The target was a globin domain-containing protein from Cytophagales, and the binder was a nanobody of 115 residues. Its site was a largely helical surface that mixed nonpolar patches with polar and charged side chains. All structures and binding outcomes described here were computed, and none was measured in an assay.

Target sequence: MNSQEIELVRNSWANVLLHRDEAGNIFYKTLFGLSPEVRDLFKTDLKTQNQKLMSSITLIVTKLNKLDNIQQEVHFLAKRHLNYQVKPEYFDAFGQAFITMLATTFEKFDQWTPAMENAWLKVYRLVSEAMIEALD

Starting nanobody: QVQLVESGGALVQPGGSLRLSCAASGFTSIPINVRWYRQAPGKEREWVAGMIVGNGITSYEDSVKGRFTISRDDARNTVYLQMNSLKPEDTAVYYCNVFSLRDYWGQGTQVTVSS

The two are predicted to dock like this:
């Protein structure tokens, strides 16, 4: 990712955090609509799960300028937070829900752009590849 | 398991219209982040239009705004790209894509705008 893409991700993420409860509602509603079976993976209440989600993404976003090393950091994050019931195919639903959360959040402000979507797709694909490797 | 099949590409005169289709199979539920890309000869693949199914959010690359419209038929699990006022610079292979871990790309459909 180049510096312009990193800036787009960081600036857009800062705005999502201003609306974290709404963003979380969009994410989990979308995810459970796509894959009802993943609901059982979330044993704690969704408010607690959203706090963990937002914190994990924030950590990733702060590390974007070290992309060569981000795969190792994501691997450690995955080992501490994923359980063995998470299957690689669930990451398709996670990704669709995540992009839906971002796009819906920014459409309210007429600020969802192709450049922003492309940058977040690069982040999600990098992170999801590392998390799937950690599930082995 | 997941397959995306593009169709509807043709040779058309400038100012003409085409409707491209992207039929999705192998999904248990509706793909909700659907995009169209295009690749002109000797150029990199570029994003054209995107749709988030369910809330109706659509987005377009600047050069196609007002000319192209992305839409969806829920019953057929098919996404369309309506292309109006076509220009020679729209000549490309058009691909549909569903956001996923893997890049699901079909073979593409050739659109040629020639005078």
């Amino acid at each position: 990712m180049n510096s312009q893409e990193i800036e787009l991700v960081r600036n857009s993420w800062a705005n999502v955090l201003l609306h974290r409860d709404e963003a979380g509602n969009i994410f989990y509603k979308t995810l459970f609509g796509l894959s009802p079976e993943v609901r059982d993976l979330f044993k704690t209440d969704l408010k607690t799960q959203n706090q963990k989600l937002m914190s994990s993404i924030t950590l990733i976003v702060t590390k974007l300028n070290k992309l060569d090393n981000i795969q190792q950091e994501v691997h450690f994050l995955a080992k501490r937070h994923l359980n063995y019931q998470v299957k690689p195919e669930y990451f398709d639903a996670f990704g669709q829900a995540f992009i839906t959360m971002l796009a819906t959040t920014f459409e309210k402000f007429d600020q969802w752009t192709p450049a922003m979507e492309n940058a977040w797709l690069k982040v999600y694909r990098l992170v999801s590849e590392a998390m799937i490797e950690a599930l082995d | 398991q997941v397959q995306l099949v593009e169709s509807g590409g043709a040779l058309v005169q400038p100012g003409g219209s085409l409707r491209l289709s992207c039929a999705a199979s192998g999904f248990t539920s509706i793909p909700i982040n659907v995009r169209w890309y295009r690749q002109a000869p000797g150029k990199e693949r570029e994003w054209v239009a995107g749709m988030i199914v369910g809330n109706g959010i659509t987005s377009y690359e600047d050069s196609v705004k007002g000319r192209f419209t992305i839409s969806r038929d829920d019953a057929r699990n098919t996404v369309y790209l309506q292309m109006n006022s076509l220009k020679p610079e729209d000549t490309a292979v058009y691909y549909c894509n569903v956001f996923s871990l893997r890049d699901y790309w079909g073979q593409g459909t050739q659109v040629t705008v020639s005078s």

Residues are numbered sequentially along each chain, not by an antibody scheme. At the start, the nanobody's CDR1 loop met target L34, Q96 and I99, while CDR2 lay along target T100, A103, T104 and E107. CDR3 reached target residues including D92, L121, Y124 and R125, and framework W47 rested on target P114. Each trial altered the best design so far, called the incumbent, and was compared with it.

## Trial 1: S59M

Binder S59, in CDR2, only grazed target E117. With methionine in its place, the predicted interaction gained a great deal of strength, and the variant became the incumbent.

M59 packed against target W112 and T113, suggesting that the longer, nonpolar side chain covered surface that serine could not reach. The binder also shifted: its S29 and P31 gained hydrogen bonds to target D92 and Q96, respectively, and its R35 moved away from the like charge of target R125. These changes may have contributed.

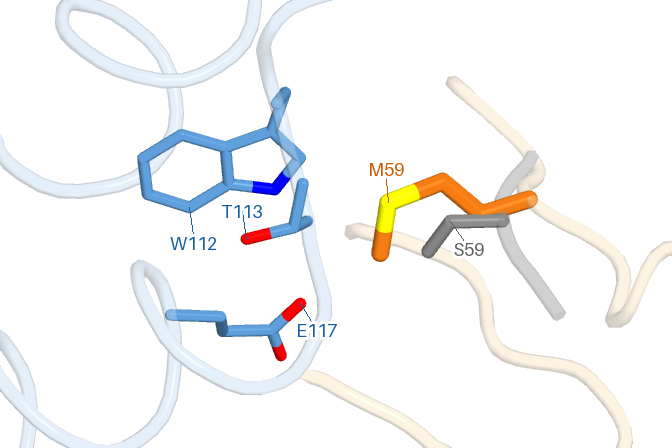
S59M is shown with the old side chain in gray, the new one in orange, and target W112, T113 and E117 in blue. Throughout, dashed lines are the polar contacts of just the one model drawn; the text counts only contacts that most of the models share.

## Trial 2: G54F

Binder G54, in CDR2, had only marginal contact with target Q96 and T100. Once it became phenylalanine, the modelled complex was about as stable as before, so the incumbent stayed. The ring lay against target T30, L34 and Q96, and the contacts did not explain why this extra packing brought no benefit.

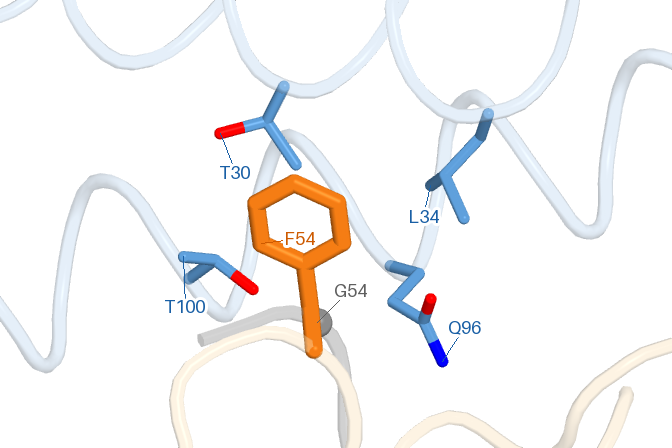
G54F is shown with target T30, L34, Q96 and T100.

## Trial 3: N55F

Binder N55, in CDR2, rested on target T100 and hydrogen-bonded to T104. Introducing phenylalanine gave no appreciable shift in predicted binding, and the replacement was not kept. In an altered pose, F55 touched target T30 and T100. The added nonpolar contact may have roughly offset the lost hydrogen bond.

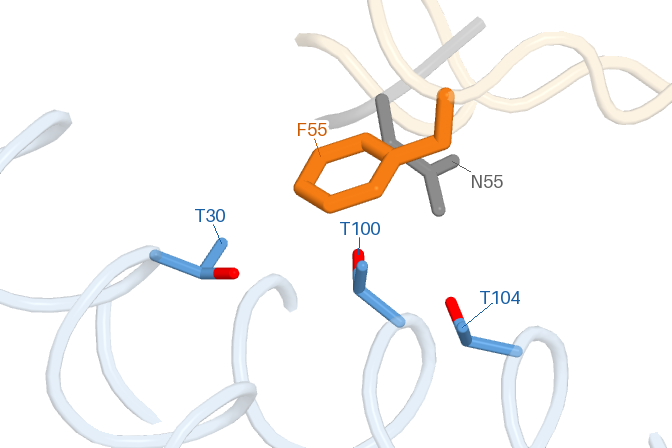
N55F is shown with target T30, T100 and T104.

## Trial 4: I32L

Binder I32, in CDR1, sat among target G95, Q96, I99 and Y124. The leucine variant's predicted interaction lost strength against the incumbent, and it was set aside.

L32 instead touched target L34 and made a backbone hydrogen bond to Q96, while binder S29 and P31 lost their hydrogen bonds. Leucine branches one carbon farther from the backbone than isoleucine, so shape probably mattered here as well as hydrophobicity.

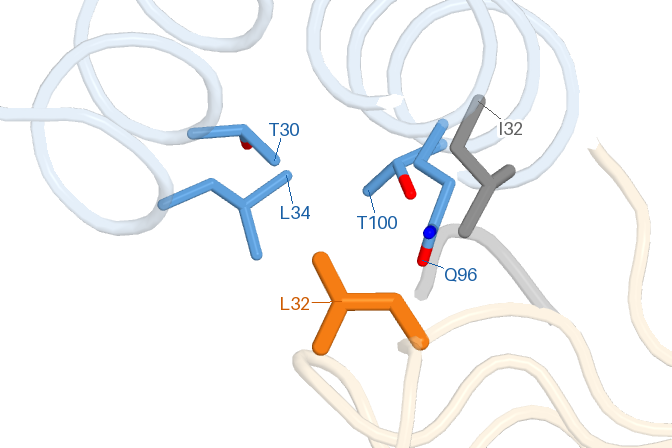
I32L is shown with target T30, L34, Q96 and T100, the old binder overlaid on the new pose.

## Trial 5: V53N+R102W

Binder V53, in CDR2, leaned on target Q96, and binder R102, in CDR3, brushed target R125. With both replacements, the complex was predicted to be less stable, and neither was carried forward.

The pose moved, leaving N53 without a consistent partner and W102 against target I132. Losing the valine's packing may have outweighed what tryptophan added, but the paired trial could not assign the decline to either replacement.

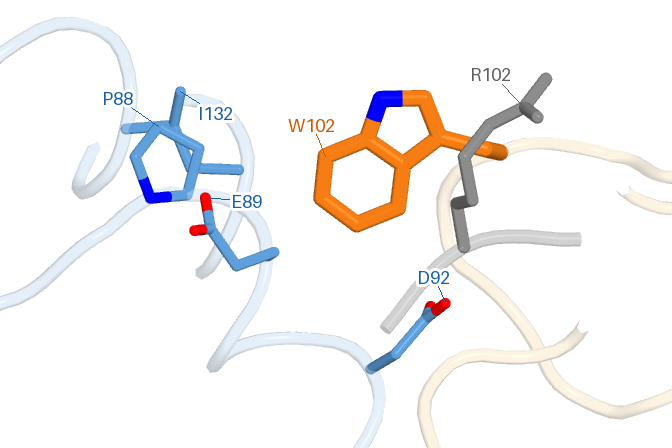
R102W is shown with target P88, E89, D92 and I132, the old binder overlaid on the new pose.

## Trial 6: N33D

Binder N33, in CDR1, hydrogen-bonded to target E117. Introducing aspartate produced a steep decline in predicted binding, so asparagine stayed. D33 placed a negative charge beside that same glutamate. Aspartate is close to asparagine in size but lacks its hydrogen-bond donor, and exchanging a bond for repulsion was the likely cause.

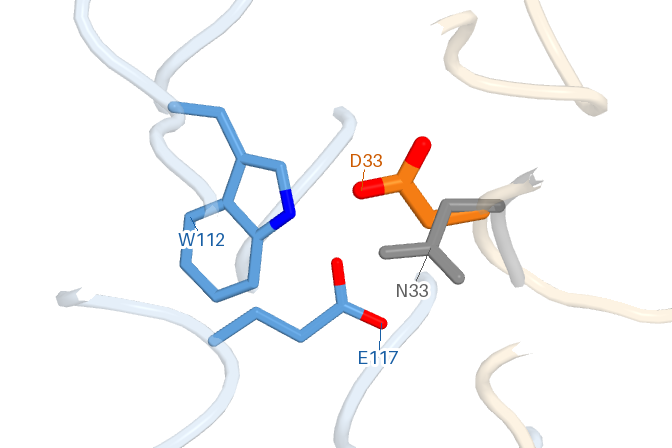
N33D is shown with target W112 and E117, the old binder overlaid on the new pose.

## Trial 7: I52P

Binder I52, in CDR2, lightly touched target I99, T100, A103, W112 and E117. The proline variant's modelled interaction was weaker than the incumbent's, and it was dropped.

P52 packed against target A103, but the binder moved and lost the hydrogen bonds from its S29 and P31. Proline restricts the backbone and removes an amide hydrogen, which may have distorted the loop. A new salt bridge from binder R35 to target E117 apparently did not compensate.

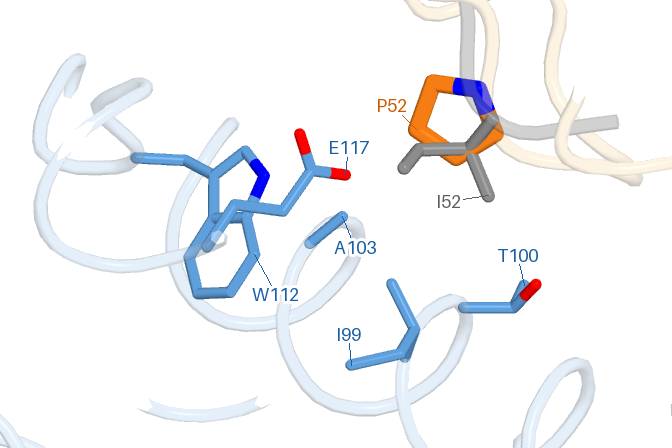
I52P is shown with target I99, T100, A103, W112 and E117.

## Trial 8: I57T

Binder I57, in CDR2, lay across target A103 and E107. When it became threonine, the computed complex was less stable, and the incumbent stood. In a shifted pose, T57 still touched target E107 and even hydrogen-bonded to it, but no longer packed against A103. Nonpolar coverage was probably worth more than a polar bond that had to compete with water.

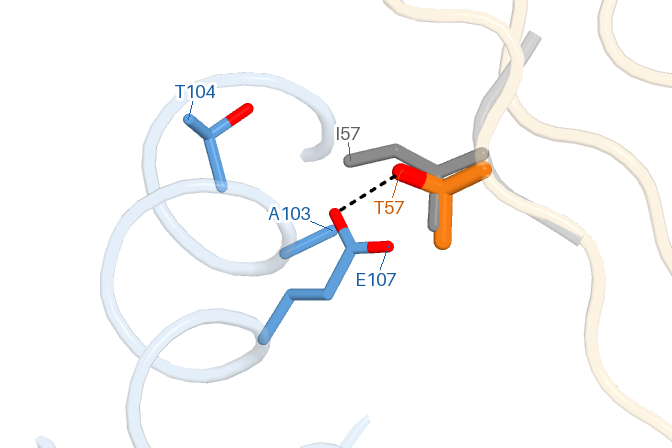
I57T is shown with target A103, T104 and E107.

## Trial 9: M59I

Binder M59 covered target W112 and T113. Putting isoleucine there brought a decline in predicted binding, so methionine was retained. I59 held target W112 but not T113, and the pose changed. Together with the starting serine, this suggested that the position needed methionine's reach and flexibility as well as its nonpolar character.

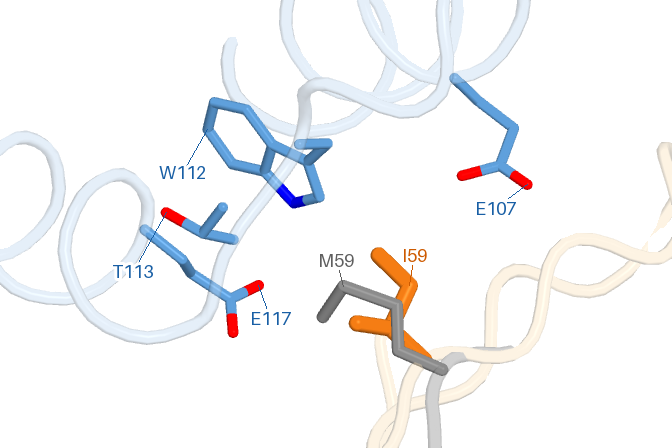
M59I is shown with target E107, W112, T113 and E117.

## Trial 10: N55D

Aspartate replaced binder N55, which touched target T100 and hydrogen-bonded to T104. The predicted interaction lost strength against the incumbent, and the variant was discarded.

The binder shifted, and D55 only skimmed those two threonines. Phenylalanine had also given up the hydrogen bond but supplied packing in return. Aspartate seemingly offered no such compensation, and its charge may have been costly to shield from water.

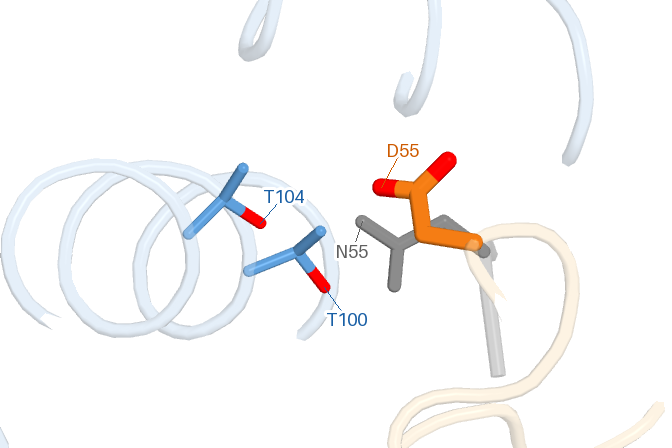
N55D is shown with target T100 and T104, the old binder overlaid on the new pose.

## Trial 11: I30R

Binder I30, in CDR1, made glancing contact with target L34, D92 and Q96. With arginine there, the complex was predicted to be about as stable as before, and the incumbent remained.

R30 formed a backbone hydrogen bond to target Q96. As the pose moved, CDR1 gained packing against target L34, E89 and A93 but lost the hydrogen bonds from binder S29 and P31. The gains and losses plausibly cancelled.

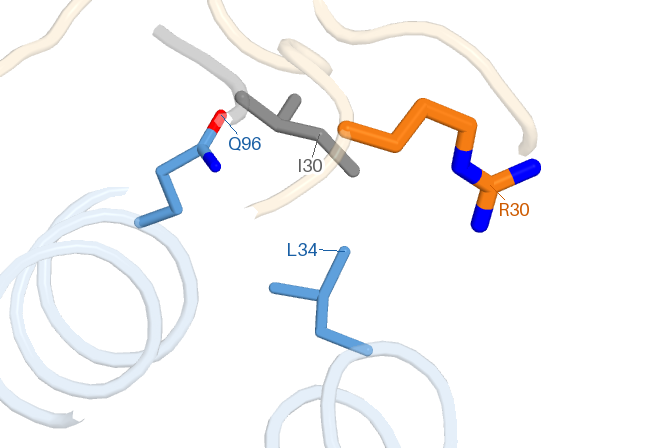
I30R is shown with target L34 and Q96.

## Trial 12: L101R

Binder L101, in CDR3, rested against target D92. Introducing arginine gave an improvement in predicted binding, and S59M+L101R became the incumbent.

R101 formed a salt bridge with target D92, hydrogen-bonded to the backbone of target P88, and packed against target D92 and I132. Binder F99 also gained contact with target Y124. Arginine probably suited this spot because its long stem preserved packing while its positive tip paired with the acid.

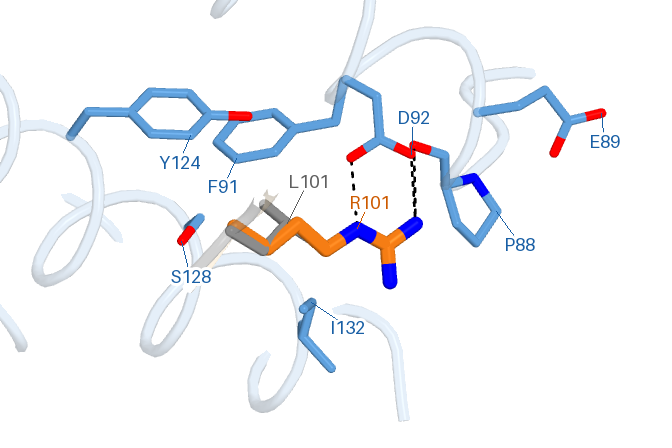
L101R is shown with target residues including P88, D92 and I132.

## Trial 13: G54D

Aspartate replaced binder G54, which scarcely reached target Q96 and T100. The modelled interaction lost strength against the incumbent, and glycine stayed. D54 found no lasting partner, and CDR1 contacts rearranged. Since the larger phenylalanine had been tolerated, an unpaired charge near a partly nonpolar patch was a likelier problem than bulk.

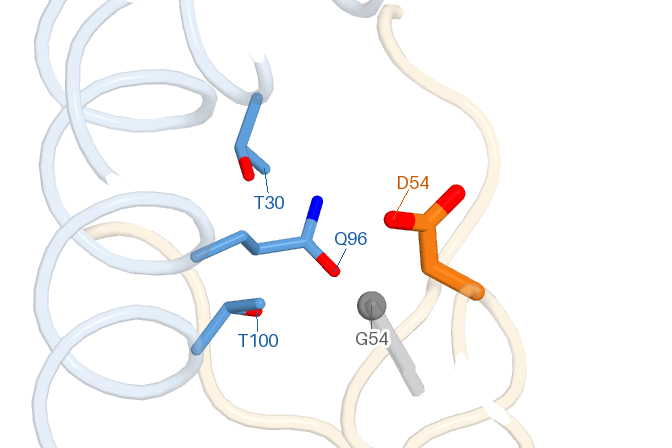
G54D is shown with target T30, Q96 and T100.

## Trial 14: I30R

In the incumbent that now carried L101R, binder I30 packed against target Q96. When it was again changed to arginine, the computed complex was about equally stable, and the replacement was not adopted. R30 lay against target L34 and Q96, while binder R102 came near the like charge of target R125. With no salt bridge, arginine seemed to do much the same job as isoleucine.

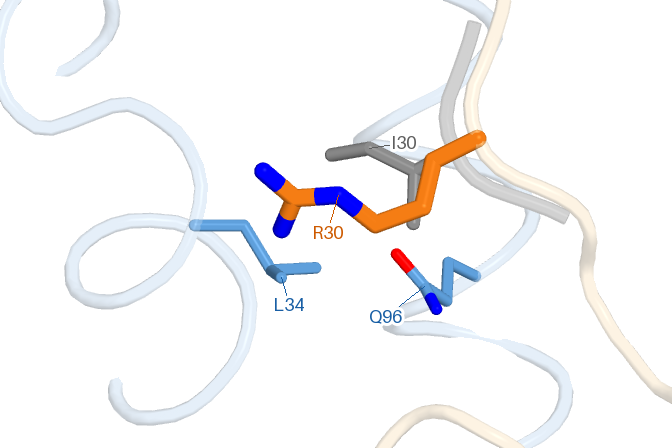
I30R is shown beside target L34 and Q96.

## Trial 15: I30R+G54L

Binder I30 touched target Q96, and binder G54 lay at the fringe of target Q96 and T100. Introducing arginine and leucine together brought an improvement in predicted binding, and both entered the incumbent.

R30 packed against target Q96 and made a backbone hydrogen bond to it, while L54 covered target T30, L34 and T100. Because I30R alone had changed little, leucine probably supplied the gain, although it was never tried alone and may have needed R30. Unlike the earlier phenylalanine, it packed against target T100, perhaps a sign of a better fit.

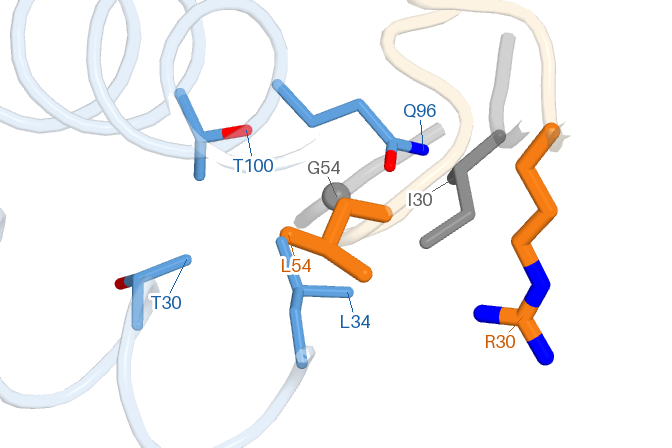
I30R+G54L is shown with target T30, L34, Q96 and T100.

## Trial 16: N33S

Serine replaced binder N33, the hydrogen-bond partner of target E117. The predicted interaction roughly kept the incumbent's strength, so asparagine was retained.

S33 preserved the bond to target E117. Binder R35 gained a salt bridge to that glutamate, while binder I32 and I52 lost packing against target L121 and A103, respectively. Set beside N33D, the result suggested that a neutral donor mattered more here than its exact size.

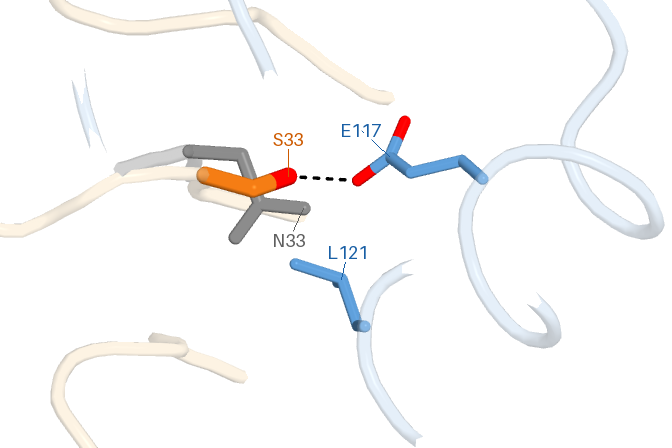
N33S is shown with target E117 and L121.

## The resulting design

The best design overall carried I30R+G54L+S59M+L101R. It was predicted to bind far better than the starting nanobody, and its interface was modelled with confidence.

Final nanobody: QVQLVESGGALVQPGGSLRLSCAASGFTSRPINVRWYRQAPGKEREWVAGMIVLNGITMYEDSVKGRFTISRDDARNTVYLQMNSLKPEDTAVYYCNVFSRRDYWGQGTQVTVSS

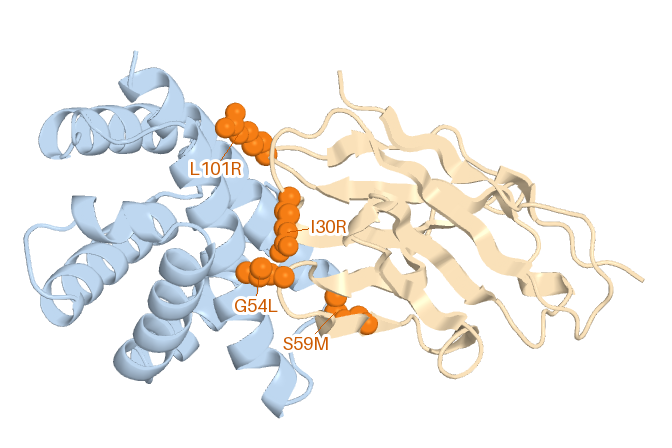
The final complex is shown with the target in pale blue, the binder in pale orange, and the side chains that differ from the start as orange spheres.

The predictions favored nonpolar side chains of particular shape and reach: methionine at binder position 59 over target W112, T113 and P114, isoleucine at binder 32 among target G95, Q96, I99, L121 and Y124, and isoleucine at binder 57 across target A103 and E107. Leucine at binder 54, accompanied by R30, suited the patch formed by target T30, L34 and T100. Binder W47 and F99 also packed at the interface but were never varied.

Opposite the target's acids, the predictions favored arginine at binder 101 for target D92 and a neutral donor, asparagine or serine, at binder 33 for target E117. Binder position 55 accepted either asparagine or phenylalanine. The models disfavored aspartate at binder 54, 55 and especially 33, along with proline at 52, threonine at 57 and the pair V53N+R102W. Even the conservative replacements I32L and M59I weakened predicted binding.